The binder in this review, a nanobody, covers a strand and a short helix on the single-stranded DNA-binding protein of Thermospira aquatica, along with the loops beside them. All structures and binding outcomes here are computational estimates, and none has been measured.

Target sequence: MSKSVNVVVVEGGVVREPQIRYTSEGSAYTRFAIAHTAFSQKQAEKKETSYFEVTAWGKIAEICAAYLKKGRRIIVSGKLHKSRWEDPTGQKHAKVTITANDVKFMPPSKQKKNS

Starting nanobody: QVQLVESGGGLVQAGGSLRLSCAASGSISGIDVVGWYRQAPGKQREVVATSFRNGRTGYADSVKGRFTISRDNDKNTVDLQMNNLKPEDTADYYCRAHNVFSTNPYDDYWGQGTQVTVSS

Folding the sequences together gives this model.
Amino acid sequence: MSKSVNVVVVEGGVVREPQIRYTSEGSAYTRFAIAHTAFSQKQAEKKETSYFEVTAWGKIAEICAAYLKKGRRIIVSGKLHKSRWEDPTGQKHAKVTITANDVKFMPPSKQKKNS
Amino acid sequence: QVQLVESGGGLVQAGGSLRLSCAASGSISGIDVVGWYRQAPGKQREVVATSFRNGRTGYADSVKGRFTISRDNDKNTVDLQMNNLKPEDTADYYCRAHNVFSTNPYDDYWGQGTQVTVSS
């Protein structure tokens, strides 16, 4: 059975510290978001920030819980997952998240102000 | 190398409380995760609570709000306060210490366990 390609690699800073949770089957998981900032191609020097939600499972989730901190820059590699649901009022929602296959921790920033 | 010894188990009535303690033979301050697991007869071992070196904690849904894990790096202990105990909490309880990046099985430490029995 052939598989369609689904690969994403994104660098960003962690928006808030993740919390570790466990399913009823004992699987570890965590969710967090990263902020990715890039320059606009239409307006030089203008920054555009995109937020990507990341889900990590199992050992990767525990690694994130152990070492990931708000503001830490990371590279997430994984795949996109789109979920859909209806809320109690009948409104339809969709969310795209990254399911992490790997998380690489970048060195801490040396841009901290001289204070 | 760390050895873990659990204590505090016993028989308690439903609605009661117990405090489990896990004493480590060496420093746990550098260990990524320390925690409590349990195994009831005929069931797979399951996580109960974890305490991370950075102060984060995790709980199984079945015990959240009733159990509290605490880690004392100065005393090298990991305690589990269990409140509002239910018969479903009856199990052997095991202390575990491990590092998340290690693949060495000798770097994954388990205690011998302590029995908790909750009567109705």
């Amino acid at each position: 059975m052939s598989k369609s390609v689904n690969v994403v690699v994104v660098e960003g800073g962690v928006v808030r510290e993740p919390q570790i949770r466990y399913t009823s089957e004992g699987s570890a998981y965590t969710r967090f978001a990263i902020a990715h900032t890039a320059f606009s191609q239409k307006q030089a020097e203008k920054k555009e920030t995109s937020y990507f939600e990341v889900t990590a499972w199992g050992k990767i989730a525990e690694i994130c819980a152990a070492y990931l901190k708000k503001g830490r820059r990371i590279i997430v590699s994984g795949k996109l997952h789109k979920s859909r649901w209806e809320d109690p009022t009948g409104q339809k929602h969709a969310k795209v998240t990254i399911t992490a296959n790997d998380v690489k921790f970048m060195p801490p920033s040396k841009q901290k102000k001289n204070s | 190398q760390v050895q873990l010894v659990e204590s505090g188990g016993g028989l308690v009535q439903a609605g009661g409380s117990l405090r489990l303690s896990c004493a480590a033979s060496g420093s746990i301050s550098g260990i990524d995760v320390v925690g409590w697991y349990r195994q009831a007869p005929g069931k797979q071992r399951e996580v109960v609570a974890t305490s991370f070196r950075n102060g984060r904690t995790g709980y199984a849904d079945s015990v959240k709000g009733r159990f509290t894990i605490s880690r004392d790096n100065d005393k090298n202990t990991v305690d589990l306060q269990m409140n509002n105990l239910k018969p479903e909490d009856t199990a052997d309880y095991y202390c575990r210490a491990h590092n998340v990046f290690s693949t060495n099985p000798y770097d994954d430490y388990w205690g011998q366990g302590t029995q908790v029995t909750v009567s109705s």

Residues are numbered sequentially along each chain, not by an antibody scheme. The target's strand presents Ile20, Arg21 and Tyr22, with Glu17 and Pro18 just before it. Its helix presents Lys59, Glu62, Ile63, Ala65, Ala66 and Tyr67. The binder's CDR2 spans both elements, while CDR1 and CDR3 meet the helix. Every mutation is in the binder and is made on the running best, initially the starting design.

## Round 1: positions 57, 58 and 59

Thr57 to Val, Gly58 to Glu and Tyr59 to Val change a CDR2 stretch that only grazes target Ile20 and Tyr22. Compared with the running best, they produce much looser predicted binding and are dropped. No reliable pose emerges, and the loss cannot be assigned to any one mutation.

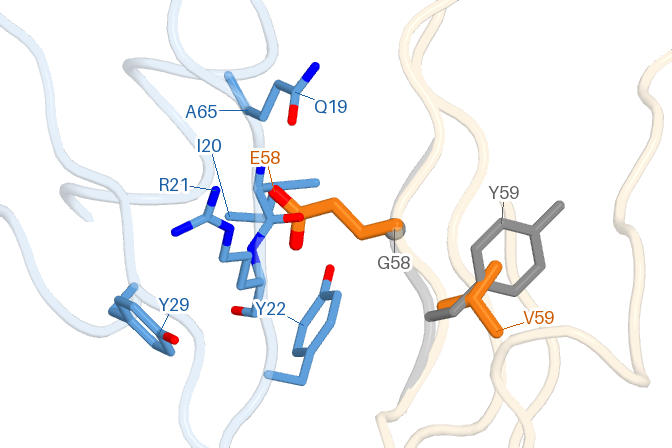
Gly58 to Glu and Tyr59 to Val are laid onto the earlier pose near target Ile20, Arg21 and Tyr22, with old side chains gray, new ones orange and target residues blue. Here and below, any dashes link polar atoms that lie close in one sampled model; the discussion ignores those that don't recur across predictions.

## Round 2: position 58

Gly58 to Ser adds a small side chain where the binder brushes target Ile20 and Tyr22. The variant is predicted to be strongly affinity-lowering and is set aside. It finds no settled pose. Possibly there is no room beside the strand, or CDR2 needs a backbone shape that glycine adopts most easily.

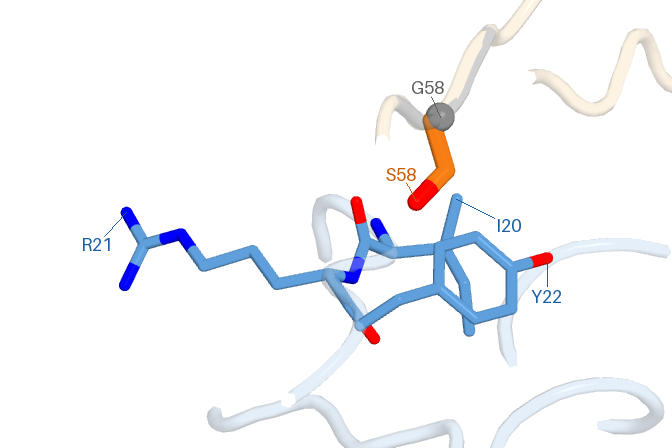
Gly58 to Ser is laid onto the earlier pose beside target Ile20, Arg21 and Tyr22.

## Round 3: position 59

Tyr59 to Asp replaces a ring that makes only glancing contact with target Tyr22. With the running best as the baseline, it raises predicted affinity and is carried forward. Asp59 forms a salt bridge with target Arg21, and its backbone hydrogen-bonds to that of Tyr22. Charge pairing and a closer fit to the strand may both contribute.

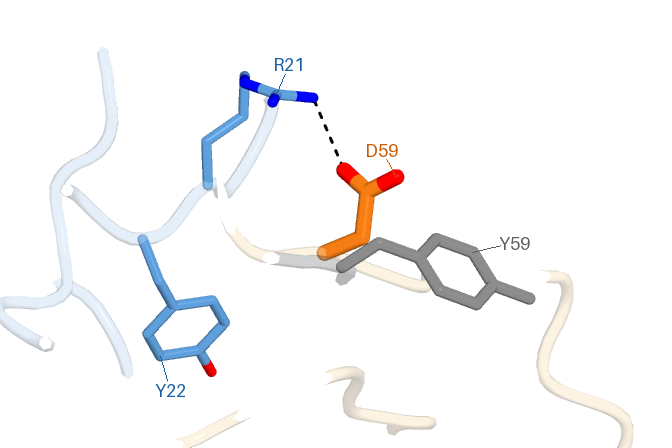
Tyr59 to Asp is shown with target Arg21 and Tyr22.

## Round 4: position 98

His98 to Tyr changes a CDR3 residue that hydrogen-bonds to target Glu62. Afterward, the binder is expected to bind tighter, and Tyr98 joins the running best. The tyrosine keeps the hydrogen bond and also rests against Glu62, so the gain probably comes from added packing.

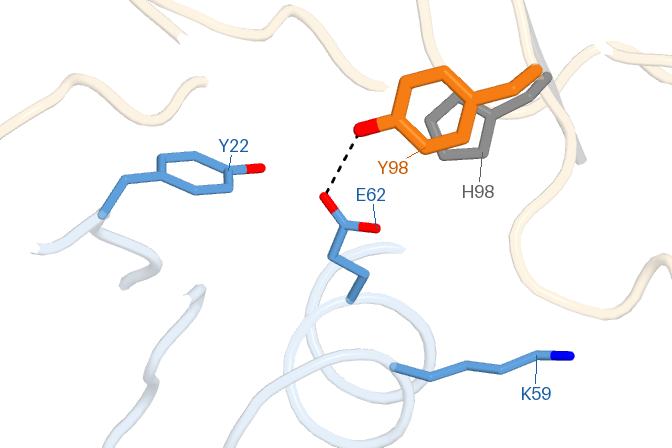
His98 to Tyr is shown with target Tyr22, Lys59 and Glu62.

## Round 5: position 54

Asn54 to Phe removes an amide that hydrogen-bonds to the backbone of target Ala65 and Ala66. Should the binder carry it, predicted affinity will hold about steady, so Asn54 stays. The ring lies against target Tyr67 and Lys69, and binder Arg56 gains a hydrogen bond to the backbone of target Cys64. These contacts seem to offset those lost.

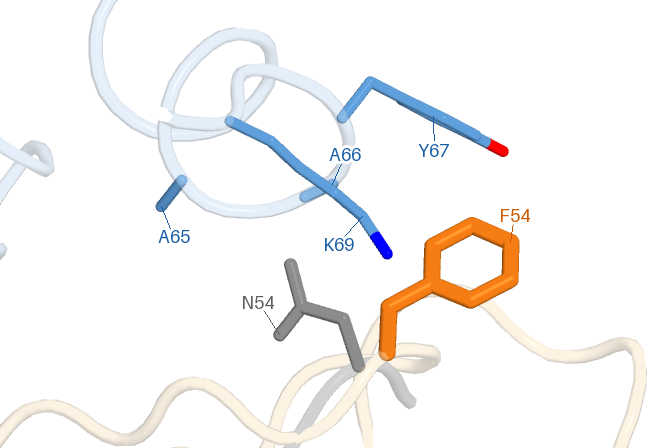
Asn54 to Phe is shown with target Ala65, Ala66, Tyr67 and Lys69.

## Round 6: position 52

Phe52 to Met replaces a ring lodged among target Ile20, Glu62, Ala65 and Ala66. By prediction, the mutant should bind less avidly than the running best, and it is dropped. Methionine misses Glu62. Binder Val100 gains a backbone hydrogen bond to target Lys59 but leaves Ala66, and binder Asp61 loses its hydrogen bond to target Tyr29. A flexible chain probably fills this space less well than a flat ring.

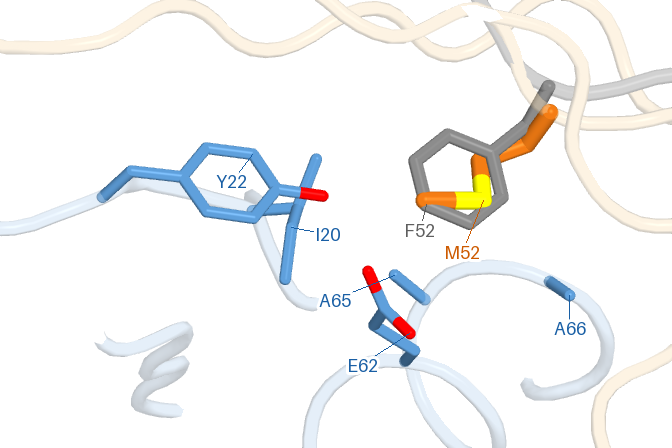
Phe52 to Met is shown with target Ile20, Glu62, Ala65 and Ala66.

## Round 7: positions 59, 100 and 101

Asp59 to Gly removes the partner of target Arg21, while Val100 to Leu and Phe101 to Tyr alter residues that together cover target Glu62, Ile63, Ala66 and Tyr67. The set produces roughly equivalent predicted binding and is not kept.

Gly59 loses the salt bridge but retains the backbone bond to target Tyr22, and Tyr101 packs as before. Leu100 gives up Ala66 and Tyr67 but gains a backbone hydrogen bond to target Lys59. Binder Lys64 also no longer sits near the like charge of Arg21. Either the salt bridge is dispensable or such changes compensate.

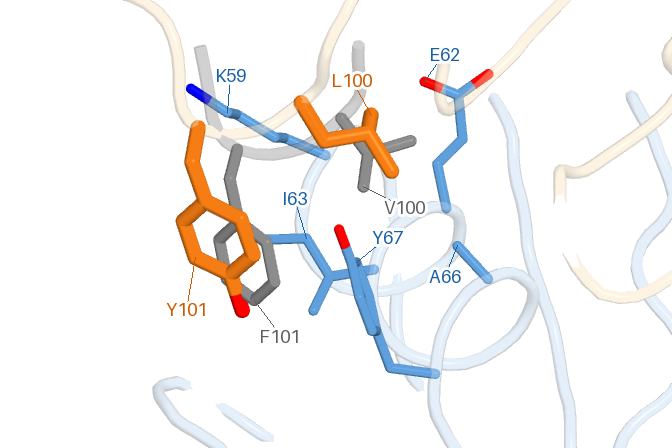
Val100 to Leu and Phe101 to Tyr are shown with target Lys59, Glu62, Ile63, Ala66 and Tyr67.

## Round 8: positions 52, 53 and 57

Phe52 to Trp enlarges the ring between strand and helix. Arg53 to Phe and Thr57 to Val replace residues that skim target Tyr67 and Ile20, respectively. The variant is computed to be strongly affinity-lowering and is discarded.

Trp52 keeps the same neighbors, Phe53 settles on target Ala66 and Tyr67, and Val57 still skims Ile20. However, binder Asp32 loses its hydrogen bond to Tyr67, and Val100 leaves Ala66. The added bulk may displace nearby contacts, though no single mutation can be blamed.

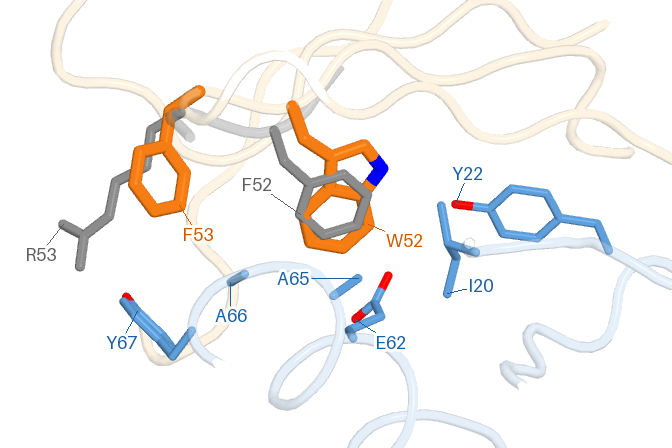
Phe52 to Trp and Arg53 to Phe are shown with target Ile20, Glu62, Ala65, Ala66 and Tyr67.

## Round 9: positions 32, 52 and 56

Asp32 to Lys reverses the charge of a residue hydrogen-bonded to target Tyr67, and Phe52 to Ala removes the central ring. Arg56 to Met replaces a side chain that pairs with target Glu17 and bonds to the backbone of Ala65 and Leu68. Against the running best, the trio sharply lowers predicted affinity and is dropped. No dependable pose remains, plausibly because several anchors disappear at once.

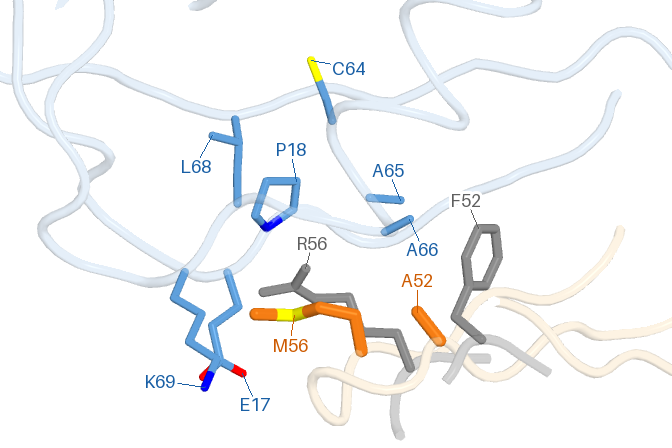
Arg56 to Met and Phe52 to Ala are shown with target Glu17, Pro18, Ala65, Ala66 and Leu68.

## Round 10: position 32

Asp32 to Val changes the CDR1 residue that touches and hydrogen-bonds to target Tyr67. The binder is then expected to bind much as before, and Asp32 stays. Valine only brushes target Ala66 and Tyr67, and binder Val100 slips off Ala66. The hydrogen bond apparently adds little, perhaps because water competes for it.

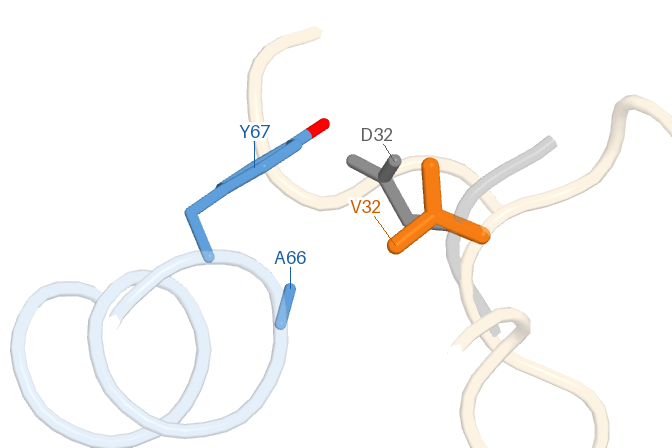
Asp32 to Val is shown with target Ala66 and Tyr67.

## Round 11: position 58

Gly58 to Met puts a long, flexible side chain where glycine grazes target Ile20 and Tyr22. Should the binder carry it, predicted affinity will fall steeply, so Gly58 remains. No credible pose is found. Polar serine and nonpolar methionine fare alike, suggesting that the side chain's mere presence is the problem.

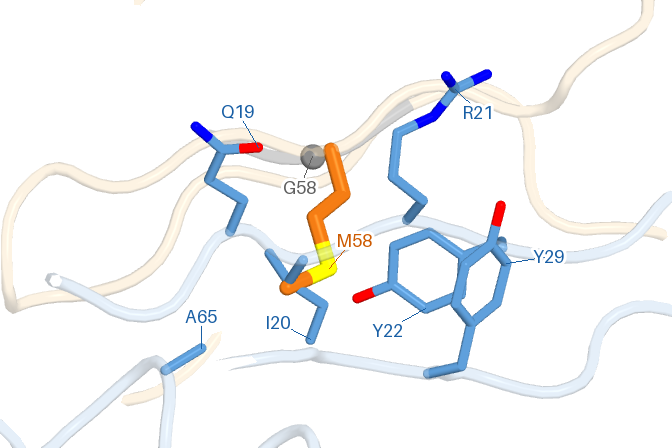
Gly58 to Met is laid onto the earlier pose near target Ile20, Arg21 and Tyr22.

## Round 12: position 52

Phe52 to Leu puts a branched side chain in place of the ring touching target Ile20, Glu62, Ala65 and Ala66. The mutant is expected to bind less avidly than the running best and is not kept. Leucine reaches only Ile20 and Ala65, and neighboring contacts shift much as with methionine, while binder Arg56 also stops packing on Ala65. Hydrophobicity alone seems insufficient without the ring's breadth.

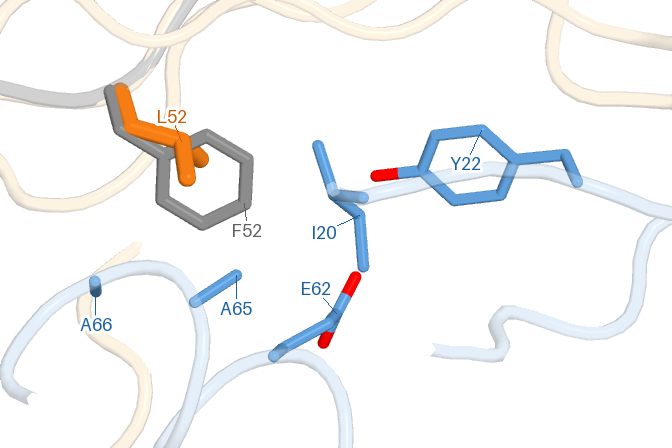
Phe52 to Leu is shown with target Ile20, Glu62, Ala65 and Ala66.

## Round 13: positions 31, 101 and 105

Phe101 to Leu changes a residue resting on target Ile63 and Tyr67, while Ile31 to Tyr and Pro105 to Ser alter positions with no lasting target contact. Together they produce tighter predicted binding, and all three enter the running best. Leu101 keeps the same partners, and Tyr31 and Ser105 make no stable contact. The contacts do not explain the gain, and no one mutation can take the credit.

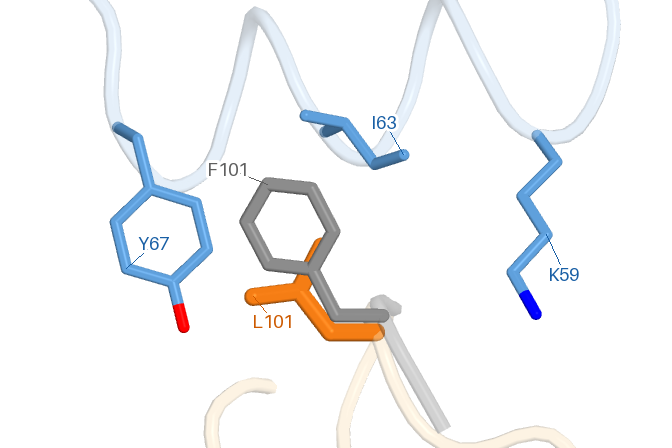
Phe101 to Leu is shown with target Lys59, Ile63 and Tyr67.

## Round 14: positions 59, 100 and 102

Asp59 to Ala removes the partner of target Arg21, and Val100 to Ile enlarges a residue lying across the helix. Ser102 to Gly changes one whose backbone now hydrogen-bonds to target Lys59. The variant is predicted to be affinity-lowering and is dropped.

Ala59 keeps only the backbone bond to target Tyr22, and Gly102 loses contact. Ile100 shifts toward target Lys59 and off Ala66 and Tyr67, and binder Leu101 also leaves Tyr67. The losses on strand and helix probably add up.

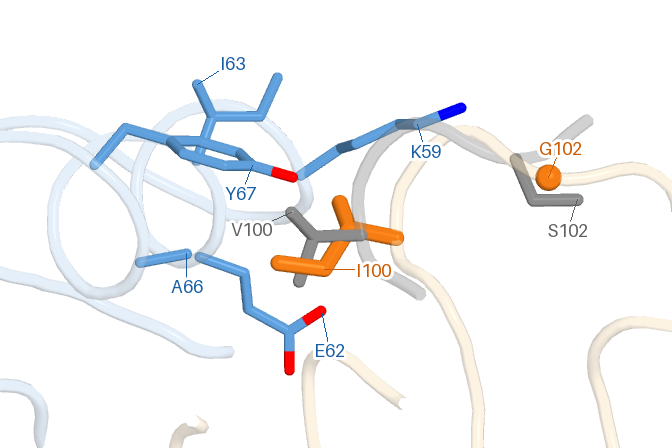
Val100 to Ile and Ser102 to Gly are shown with target Lys59, Glu62, Ile63, Ala66 and Tyr67.

## Round 15: positions 52, 59 and 103

Phe52 to Thr shrinks the central residue, Asp59 to Gln neutralizes the partner of target Arg21, and Thr103 to Asn alters a faint contact with target Lys59. Relative to the running best, they greatly lower predicted affinity and are discarded.

Thr52 bonds to the backbone of target Ala65 but misses Ile20 and Glu62. Gln59 merely grazes the strand, and Asn103 makes no lasting contact. Weakening both the central packing and the hold on the strand is a likely cause.

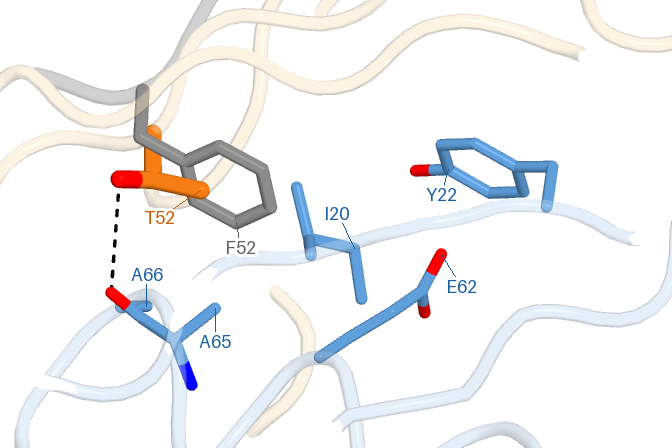
Phe52 to Thr is shown with target Ile20, Glu62, Ala65 and Ala66.

## Round 16: position 58

Gly58 to Phe introduces a ring at the light contact with target Ile20 and Tyr22. Afterward, the binder is expected to bind far more loosely, and the running best stands. There is no reliable pose, consistent with a lack of room or a backbone that needs glycine.

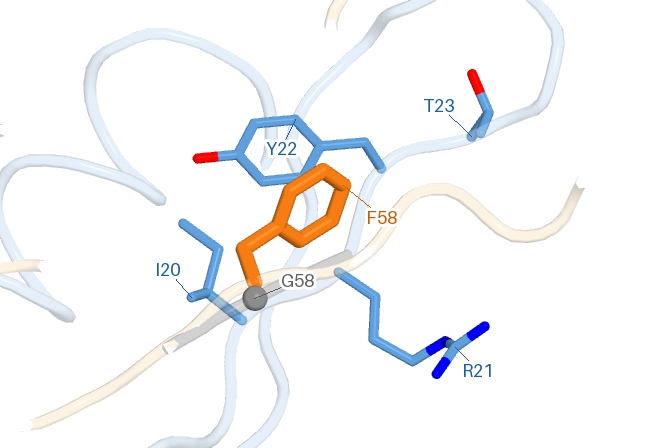
Gly58 to Phe is laid onto the earlier pose beside target Ile20, Arg21, Tyr22 and Thr23.

## Round 17: positions 32, 58 and 103

Asp32 to Gly removes the side chain bonded to target Tyr67. Gly58 to Ile and Thr103 to Ser change light contacts with the strand and target Lys59, respectively. Should the binder carry all three, predicted affinity will fall sharply, so none is kept. No convincing pose forms. Earlier single mutations make Ile58 the main suspect, although it is not isolated here.

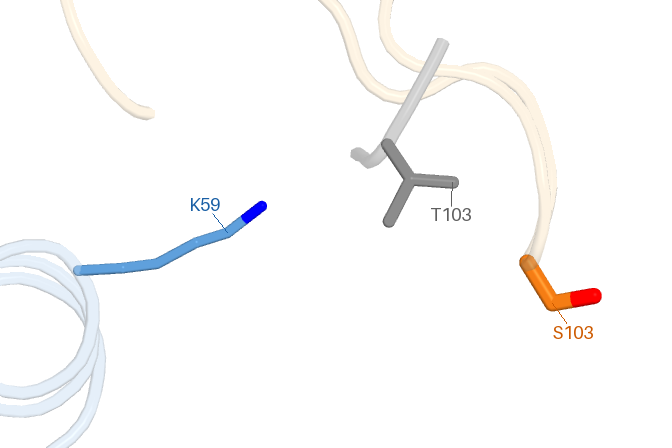
Thr103 to Ser is laid onto the earlier pose near target Lys59.

## Round 18: position 56

Arg56 to Tyr replaces the residue that pairs with target Glu17, lies against Pro18 and Ala65, and bonds to the backbone of Ala65 and Leu68. By prediction, the mutant should bind less avidly than the running best, and Arg56 stays.

Tyrosine keeps the packing and hydrogen-bonds to Glu17, but loses the salt bridge and both backbone bonds. Binder Asn54 picks up the bond to Leu68, while Val100 leaves target Ala66 and Tyr67. One hydroxyl probably cannot replace arginine's charge and multiple hydrogen-bond donors.

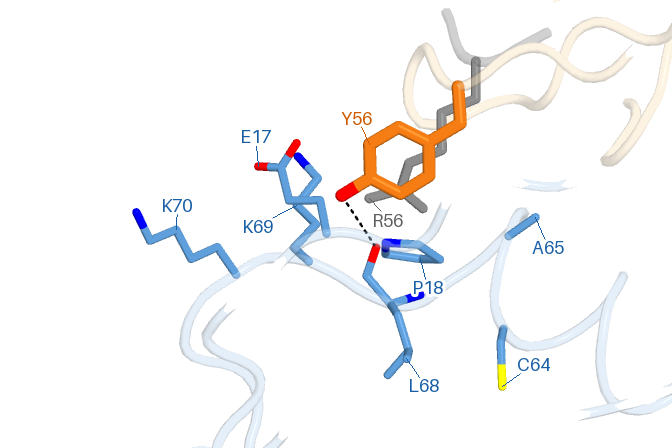
Arg56 to Tyr is shown with target Glu17, Pro18, Ala65 and Leu68.

## Round 19: positions 54, 59 and 100

Asn54 to Ile removes the amide bonded to the helix backbone, Asp59 to Tyr replaces the partner of target Arg21, and Val100 to Phe enlarges a helix contact. They produce looser predicted binding than the running best and are dropped.

Ile54 lies against target Ala66, Tyr67 and Lys69, and Phe100 extends to target Lys59, but binder Leu101 leaves Ile63. Tyr59 only brushes target Tyr22, and binder Asp61 loses its backbone bond to that residue. Undoing the gain of round 3 probably contributes.

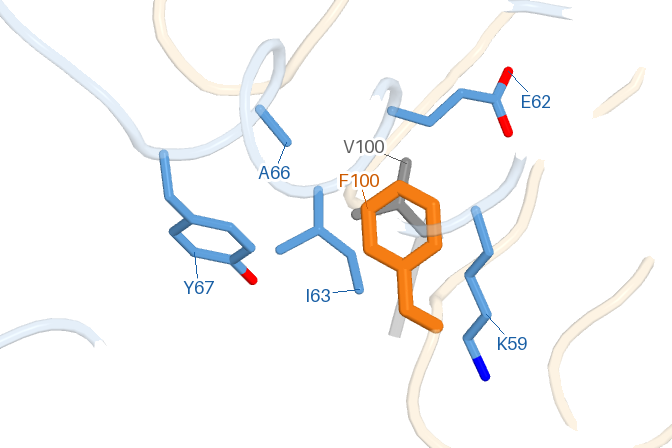
Val100 to Phe is shown with target Lys59, Glu62, Ile63, Ala66 and Tyr67.

## The resulting design

The best design overall comes from round 13 and carries Ile31 to Tyr, Tyr59 to Asp, His98 to Tyr, Phe101 to Leu and Pro105 to Ser. It is predicted to bind far better than the starting nanobody, with a well-defined modelled interface.

Final sequence: QVQLVESGGGLVQAGGSLRLSCAASGSISGYDVVGWYRQAPGKQREVVATSFRNGRTGDADSVKGRFTISRDNDKNTVDLQMNNLKPEDTADYYCRAYNVLSTNSYDDYWGQGTQVTVSS

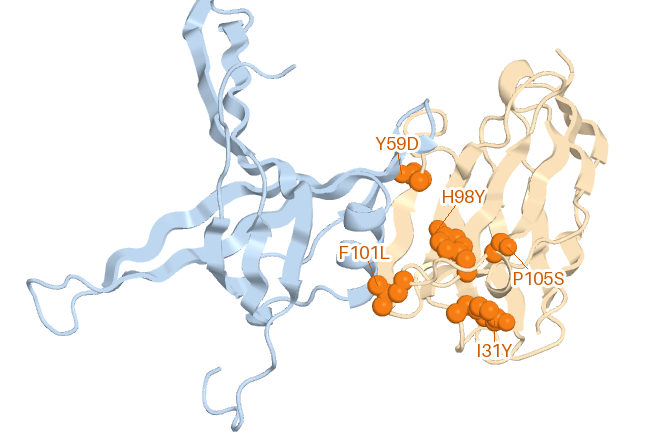
The whole final complex is shown with the target pale blue, the binder pale orange and the side chains that differ from the start as orange spheres.

## What this target wants

Along the strand, the predictions favor glycine at binder position 58 and aspartate at 59, next to target Arg21 and the backbone of Tyr22. Binder Asp61 engages the same two residues, and Val47 and Thr50 lie against Tyr22, though these three are untested. Between strand and helix, the predictions favor phenylalanine at 52, with arginine at 56 to reach target Glu17 and the backbone at the helix end.

On the helix, they favor tyrosine over histidine at binder position 98, against target Glu62. Nonpolar Val100 and Leu101 cover target Ile63 and Tyr67, although mutations at these two positions are only tested in combination. Positions 32 and 54 look more permissive, accepting valine and phenylalanine, respectively, with no predicted gain.

Above all, the predictions argue against any side chain at position 58. They also discourage replacing Phe52 with a smaller or more flexible residue, and giving up the charge and hydrogen bonds of Arg56.